Q: The target is small ribosomal subunit protein bS6 from Candidatus Tremblaya phenacola: MNHYEIVYLMDAVNNKESASFFRELSGTVLSVGGLVHRYESWGKHILSYVIKNTPTAYYYCMNIECSCDSLIKINTKLKQNRTLLRFLIVKRKYKPTCKSVFIKALEKDNPSQDQKE

The starting binder is an antibody Fv with a heavy and a light chain: VH: EVQLQESGPGLVKPSETLSLTCTVSGFSLSSYGVSWVRQPPGKGLEWLGVMYAGGYTVYNSVFKSRLTISKDNSKNQVSLKLSSVTAADTAVYYCARTEFGELYLAYWGQGTLVTVSS VL: DIVLTQSPDSLAVSLGERATINCRASESLLFLGNNRLHWFQQKPGQPPKLLIYRASTRASGIPDRFSGSGSRTDFTLTISSLQAEDVAVYYCHQNDPFSQTFGGGTKVEIK

Predicted complex (target, then binder):
Amino acid sequence: MNHYEIVYLMDAVNNKESASFFRELSGTVLSVGGLVHRYESWGKHILSYVIKNTPTAYYYCMNIECSCDSLIKINTKLKQNRTLLRFLIVKRKYKPTCKSVFIKALEKDNPSQDQKE
Amino acid sequence: EVQLQESGPGLVKPSETLSLTCTVSGFSLSSYGVSWVRQPPGKGLEWLGVMYAGGYTVYNSVFKSRLTISKDNSKNQVSLKLSSVTAADTAVYYCARTEFGELYLAYWGQGTLVTVSS
Amino acid sequence: DIVLTQSPDSLAVSLGERATINCRASESLLFLGNNRLHWFQQKPGQPPKLLIYRASTRASGIPDRFSGSGSRTDFTLTISSLQAEDVAVYYCHQNDPFSQTFGGGTKVEIK
């Protein structure tokens, strides 16, 4: 069992289906014996160059745990997906224990009105 | 050859705990999940929950407070426990393999009838 | 939870005629181009048998007379020419990774 981080990008059209994609990817991870440790929306960002005629993308980060063999199957599922602009899978030493640096920075700049107890 | 077989006592007293075992062969519980489904006599199918291959469990919210699903990979067994049973829990109980990638239920056990009666 | 409503509750059809069973979902079952809606046949004393998965794909060994159609919330199982061995109860099923549900069933009989 290894720890992986999946960063994936959606255009504005397909981002309307982001909840559906999250459930599908989570189901795939669970179906191959993996676990989902963290899921974050990193928001909309301007791309350094246009991908498929799209200058902006919505970024997502999912941290999972699975075997190497299971990761191959997850990767194949992601490659077959037509709704992603791009994805990247990176191996990590440890599972995440807290919010990413990106989410912490975003919360520092915008103290949430959702902070009610 | 993929096979699932349910086993356990056929009679359980009200207020006690129903305990069943699904014994699997032809596949590894480290690679596939197992769902529990029941059917009261003359009624439809009810999904109870799933034990995913990685050890994550999901329960039908109706049964969540009374239901525990566990497994032993070395024994090829998935267990179901339903506490505080009543006559409404009388049913045929099935286990079914959760298919890889798409999670549909292609392989089922033959089922075991559990009757809740004094 | 996603509610699946089947209609009719029971259906009587003459041998060789078409049987049509409907399933309506309370939410869209279309996930990334695939409908997570499946059809099962159950004969007395037997476990359910998978007929159709992903709304329209026949499972291995299922005769051509069984077909599935529909998308999102409205789905249909069709038996194009009913045979005697098709007398059974038919269930639709949705398999969200966090909550699965079955329809109430449709009993099909020979008229």

What is the site like?

A: It is mostly helical. Target hydrophobic residues such as F21, L30 and V32 lie among the charged R23, E24, K73 and K77, with a loop at G33 and G34 leading into a strand. Numbering is sequential along each chain, with no antibody scheme applied. All structures and binding effects here are computed predictions, not laboratory measurements.

Q: Is light L32H, in CDR-L1, good or bad for binding?

A: Bad, by prediction, so the starting design remains the baseline. The change replaces a hydrophobic side chain with a more polar ring. Neither design can be placed reliably on the target, so contacts cannot explain the drop.

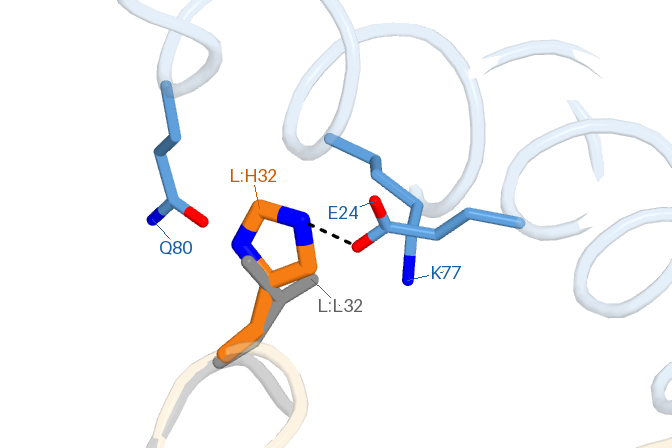
Light L32H near target E24, K77 and Q80, with the old binder laid onto the new pose, the old side chain gray, the new one orange and target residues blue. In every panel, a dashed line is a polar contact in that particular model; the description keeps to bonds found in a majority of the models.

Q: Is light D96W, in CDR-L3, a gain-of-affinity change?

A: No, it reduces predicted affinity, and light D96 stays. A small acid becomes a bulky aromatic, but with the pose still uncertain, there is no telling whether charge or size matters.

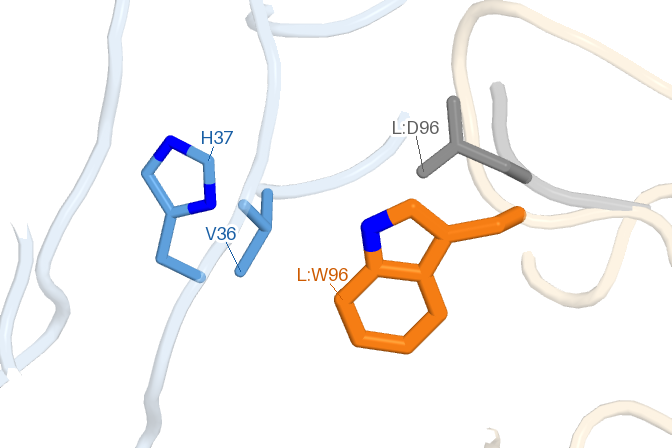
Light D96W near target V36 and H37, with the old binder laid onto the new pose.

Q: Do light F31L in CDR-L1 and light D96P in CDR-L3 together leave binding unchanged?

A: No, modelled binding goes down, and both are dropped. One removes an aromatic ring, while the other removes a charge and constrains the backbone. No dependable pose emerges, and neither change can be blamed alone.

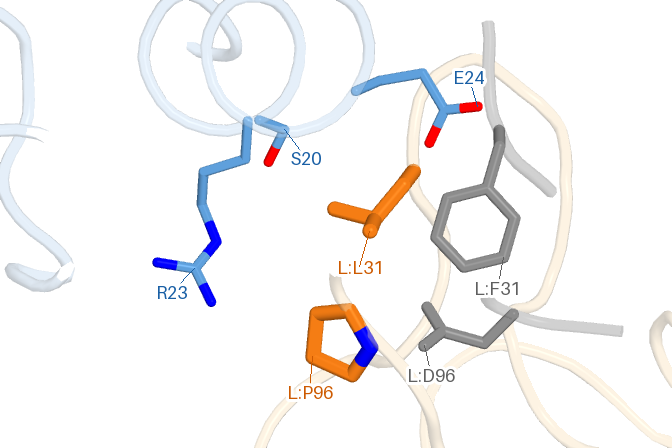
Light F31L and D96P with target S20, R23 and E24.

Q: Light R36Q, in CDR-L1: keep or toss?

A: Toss; binding is predicted to worsen. Glutamine can still form hydrogen bonds but lacks arginine's charge and reach. The binder's placement is too uncertain to tie that loss to a target residue.

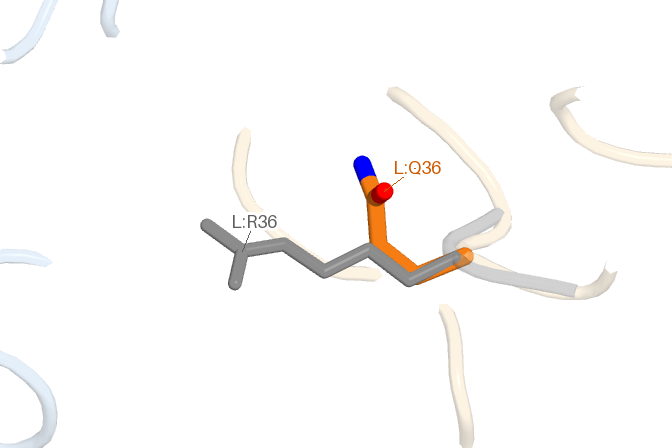
Light R36Q, with the old binder laid onto the new pose and no target residue close enough to draw.

Q: Would the light F98L mutant, in CDR-L3, be preferred over the baseline?

A: No, the baseline is expected to bind better, so light F98 stays. Leucine is also hydrophobic, which suggests that the ring's size or shape matters, though there is no settled pose to support this.

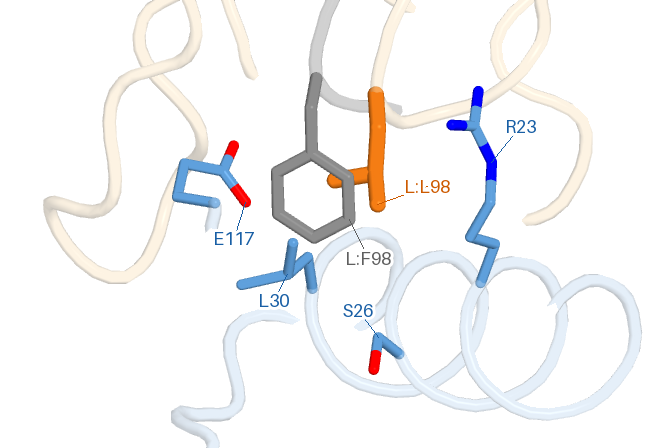
Light F98L with target R23, S26, L30 and E117.

Q: Good or bad for binding: heavy G54S, in CDR-H2?

A: Good, in the prediction, and this mutant becomes the baseline. The binder now takes a credible pose, in which heavy S54 hydrogen-bonds to the backbone of target G34 and rests against target L35. Glycine has no side chain to offer, so a small polar one plausibly helps anchor CDR-H2 at this target loop.

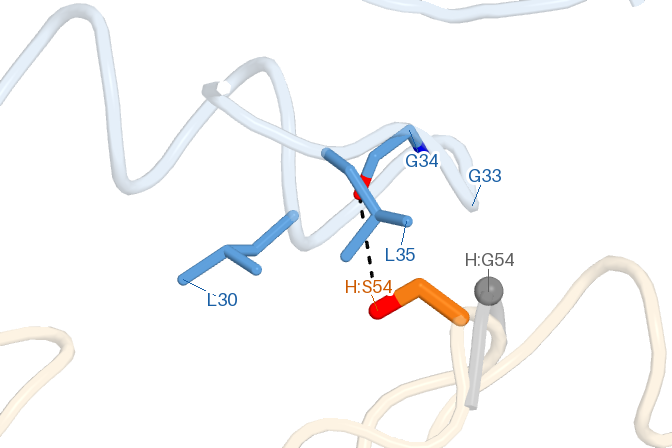
Heavy G54S with target L30, G33, G34 and L35.

Q: Does pairing heavy Y52V in CDR-H2 with heavy F100Y in CDR-H3 gain affinity?

A: No, computed affinity falls sharply, and neither change is kept. In the baseline, heavy Y52 lies against target L30, and heavy F100 against target V32 and K73. The mutant loses its defined pose. Valine may be too short to cover target L30, or the added hydroxyl at heavy position 100 may fit poorly; the pair does not separate these possibilities.

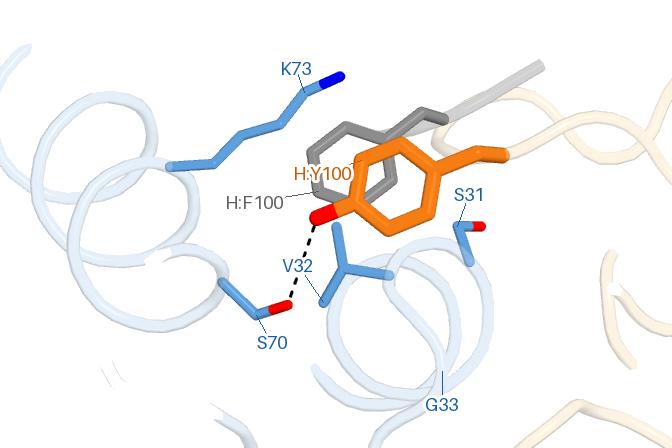
Heavy F100Y with target S31, V32, G33, S70 and K73.

Q: Do heavy F100P and G101M, both in CDR-H3, leave binding unchanged?

A: No, predicted binding goes up, and both join the baseline. Heavy P100 gives up phenylalanine's packing and only grazes target S31 and V32. Heavy M101 retains glycine's backbone hydrogen bond to target S31, adds one to target K77, and nestles against target T28, V32, K73 and K77. A flexible hydrophobic chain should suit that valine and the lysines' hydrocarbon stems, though proline may also help by shaping the loop.

The gain comes despite two apparent costs: heavy S54 loses contact with target L35, and light R36 now sits near the likewise positive target K77.

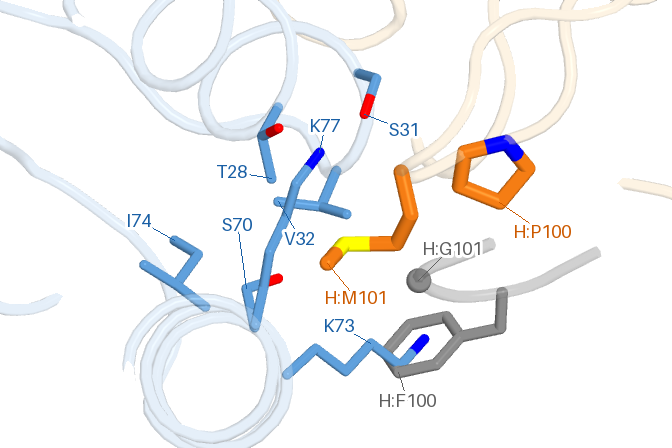
Heavy F100P and G101M with target T28, S31, V32, K73 and K77 among the residues drawn.

Q: Heavy S54L, in CDR-H2: keep or toss, binding-wise?

A: Toss; modelled binding worsens greatly. In this baseline, heavy S54 contacts target L30 and G33, and its backbone hydrogen-bonds to that of target L30. With leucine, no reliable pose remains. A branched, wholly nonpolar side chain may be a poor match for the exposed backbone of the target loop.

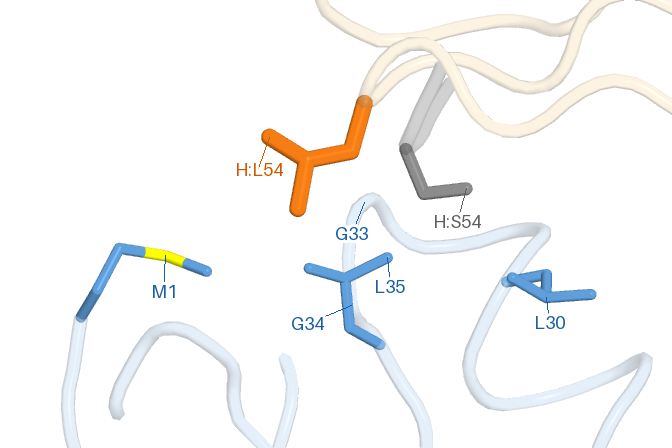
Heavy S54L with target M1, L30, G33, G34 and L35.

Q: Would heavy Y52H, in CDR-H2, engage the target better than the baseline?

A: No, the prediction favors the baseline, so heavy Y52 stays. Both rings lie against target L30, so the contacts alone do not explain the difference. The smaller, more polar histidine may simply cover a leucine less well.

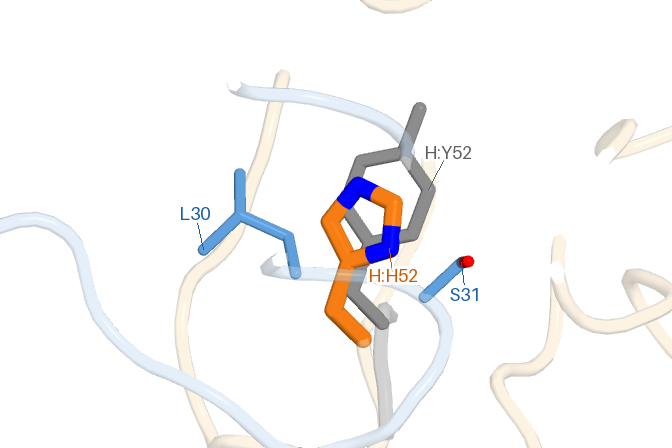
Heavy Y52H with target L30 and S31.

Q: Is heavy S54R, in CDR-H2, good or bad for binding?

A: Good, as computed, and it enters the baseline. Where serine touches target L30 and G33, arginine runs along target G33, G34 and L35, hydrogen-bonds to the G33 backbone and forms a salt bridge with target E65. Light R36 also gains contact with target E24.

Since arginine is large too, bulk alone is unlikely to explain the leucine result. Heavy position 54 seems to reward polar side chains, especially one that reaches an opposite charge.

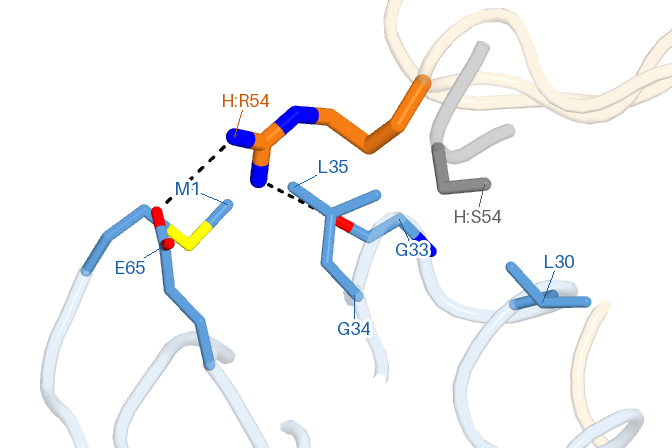
Heavy S54R with target M1, L30, G33, G34, L35 and E65.

Q: Is heavy M101G, restoring the original residue in CDR-H3, a gain-of-affinity change?

A: No, it greatly reduces predicted affinity, and methionine stays. Glycine removes the side chain that lies across target T28, V32, K73 and K77, and the pose becomes uncertain. This single change shows that the baseline depends on heavy M101. Glycine does allow a pose next to heavy F100, so perhaps the loop needs a large hydrophobic side chain at one of the two positions.

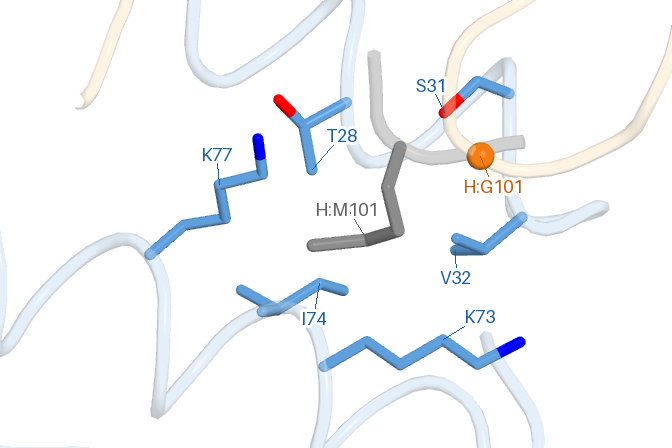
Heavy M101G with target T28, S31, V32, K73, I74 and K77.

Q: Does heavy T98I, in CDR-H3, leave binding unchanged?

A: No, binding is predicted to go up, making this mutant the baseline. Threonine has no consistent target contact, and isoleucine only brushes target S31, which hardly accounts for the gain. The more hydrophobic residue might support the loop's shape, but that is conjecture.

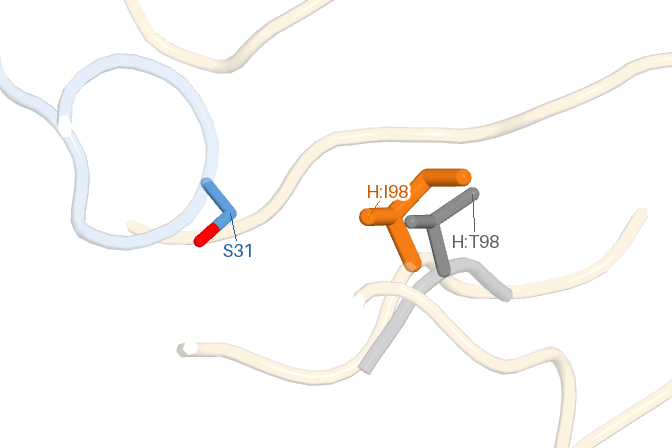
Heavy T98I with target S31.

Q: Heavy S31V, in CDR-H1: keep or toss?

A: Either; expected binding is about the same, and the baseline retains serine. Both side chains merely skim target S31, V32 and G33, so this position probably lies too near the edge for the change to matter.

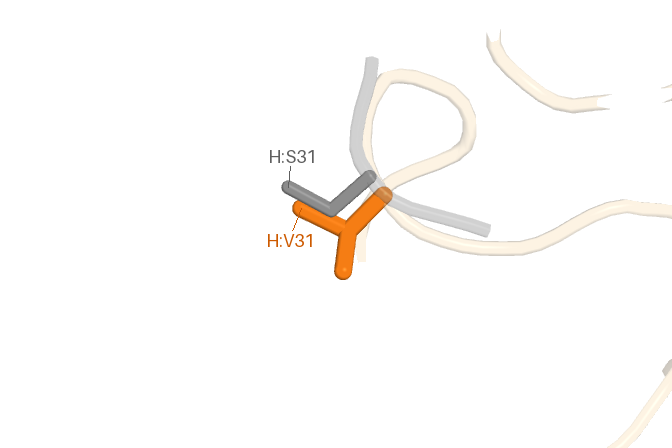
Heavy S31V, with no target residue close enough to draw.

Q: Which design comes out best overall?

A: The one carrying heavy G54R, T98I, F100P and G101M, with the light chain unchanged. It is predicted to bind far better than the start, with a confidently modelled interface.

Its sequence is: VH: EVQLQESGPGLVKPSETLSLTCTVSGFSLSSYGVSWVRQPPGKGLEWLGVMYARGYTVYNSVFKSRLTISKDNSKNQVSLKLSSVTAADTAVYYCARIEPMELYLAYWGQGTLVTVSS VL: DIVLTQSPDSLAVSLGERATINCRASESLLFLGNNRLHWFQQKPGQPPKLLIYRASTRASGIPDRFSGSGSRTDFTLTISSLQAEDVAVYYCHQNDPFSQTFGGGTKVEIK

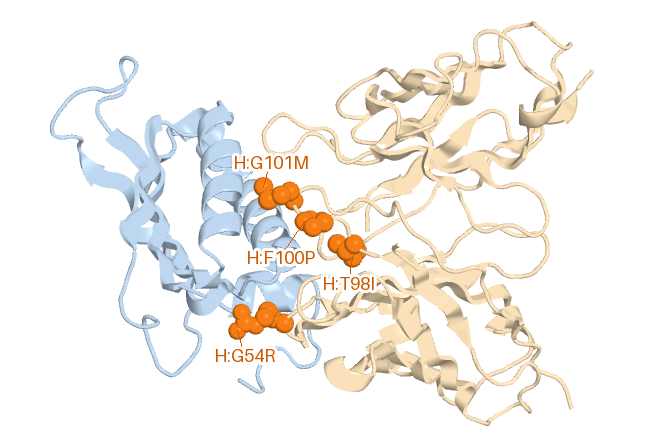
The whole final complex, with the target pale blue, the binder pale orange and side chains that differ from the start as orange spheres.

Q: What does this target want from a binder?

A: The predictions favor a long hydrophobic side chain at heavy 101, where methionine covers target T28, V32, K73, I74 and K77, and a long positive one at heavy 54, where arginine meets the target loop and E65. They favor tyrosine at heavy 52, which joins heavy Y56 and light F98 around target L30. Heavy I98 helps for unclear reasons, while heavy P100 is never assessed alone.

In the final model, light F31 and L32 provide hydrophobic packing around target S20, F21 and E24, and salt bridges join light R36 to target E24 and light D96 to target R23. These contacts may explain in hindsight why the light changes fare poorly.

The predictions argue against removing those charges, making light L32 polar, shrinking heavy Y52 or light F98, placing leucine at heavy 54, or leaving glycine at heavy 101 beside the proline.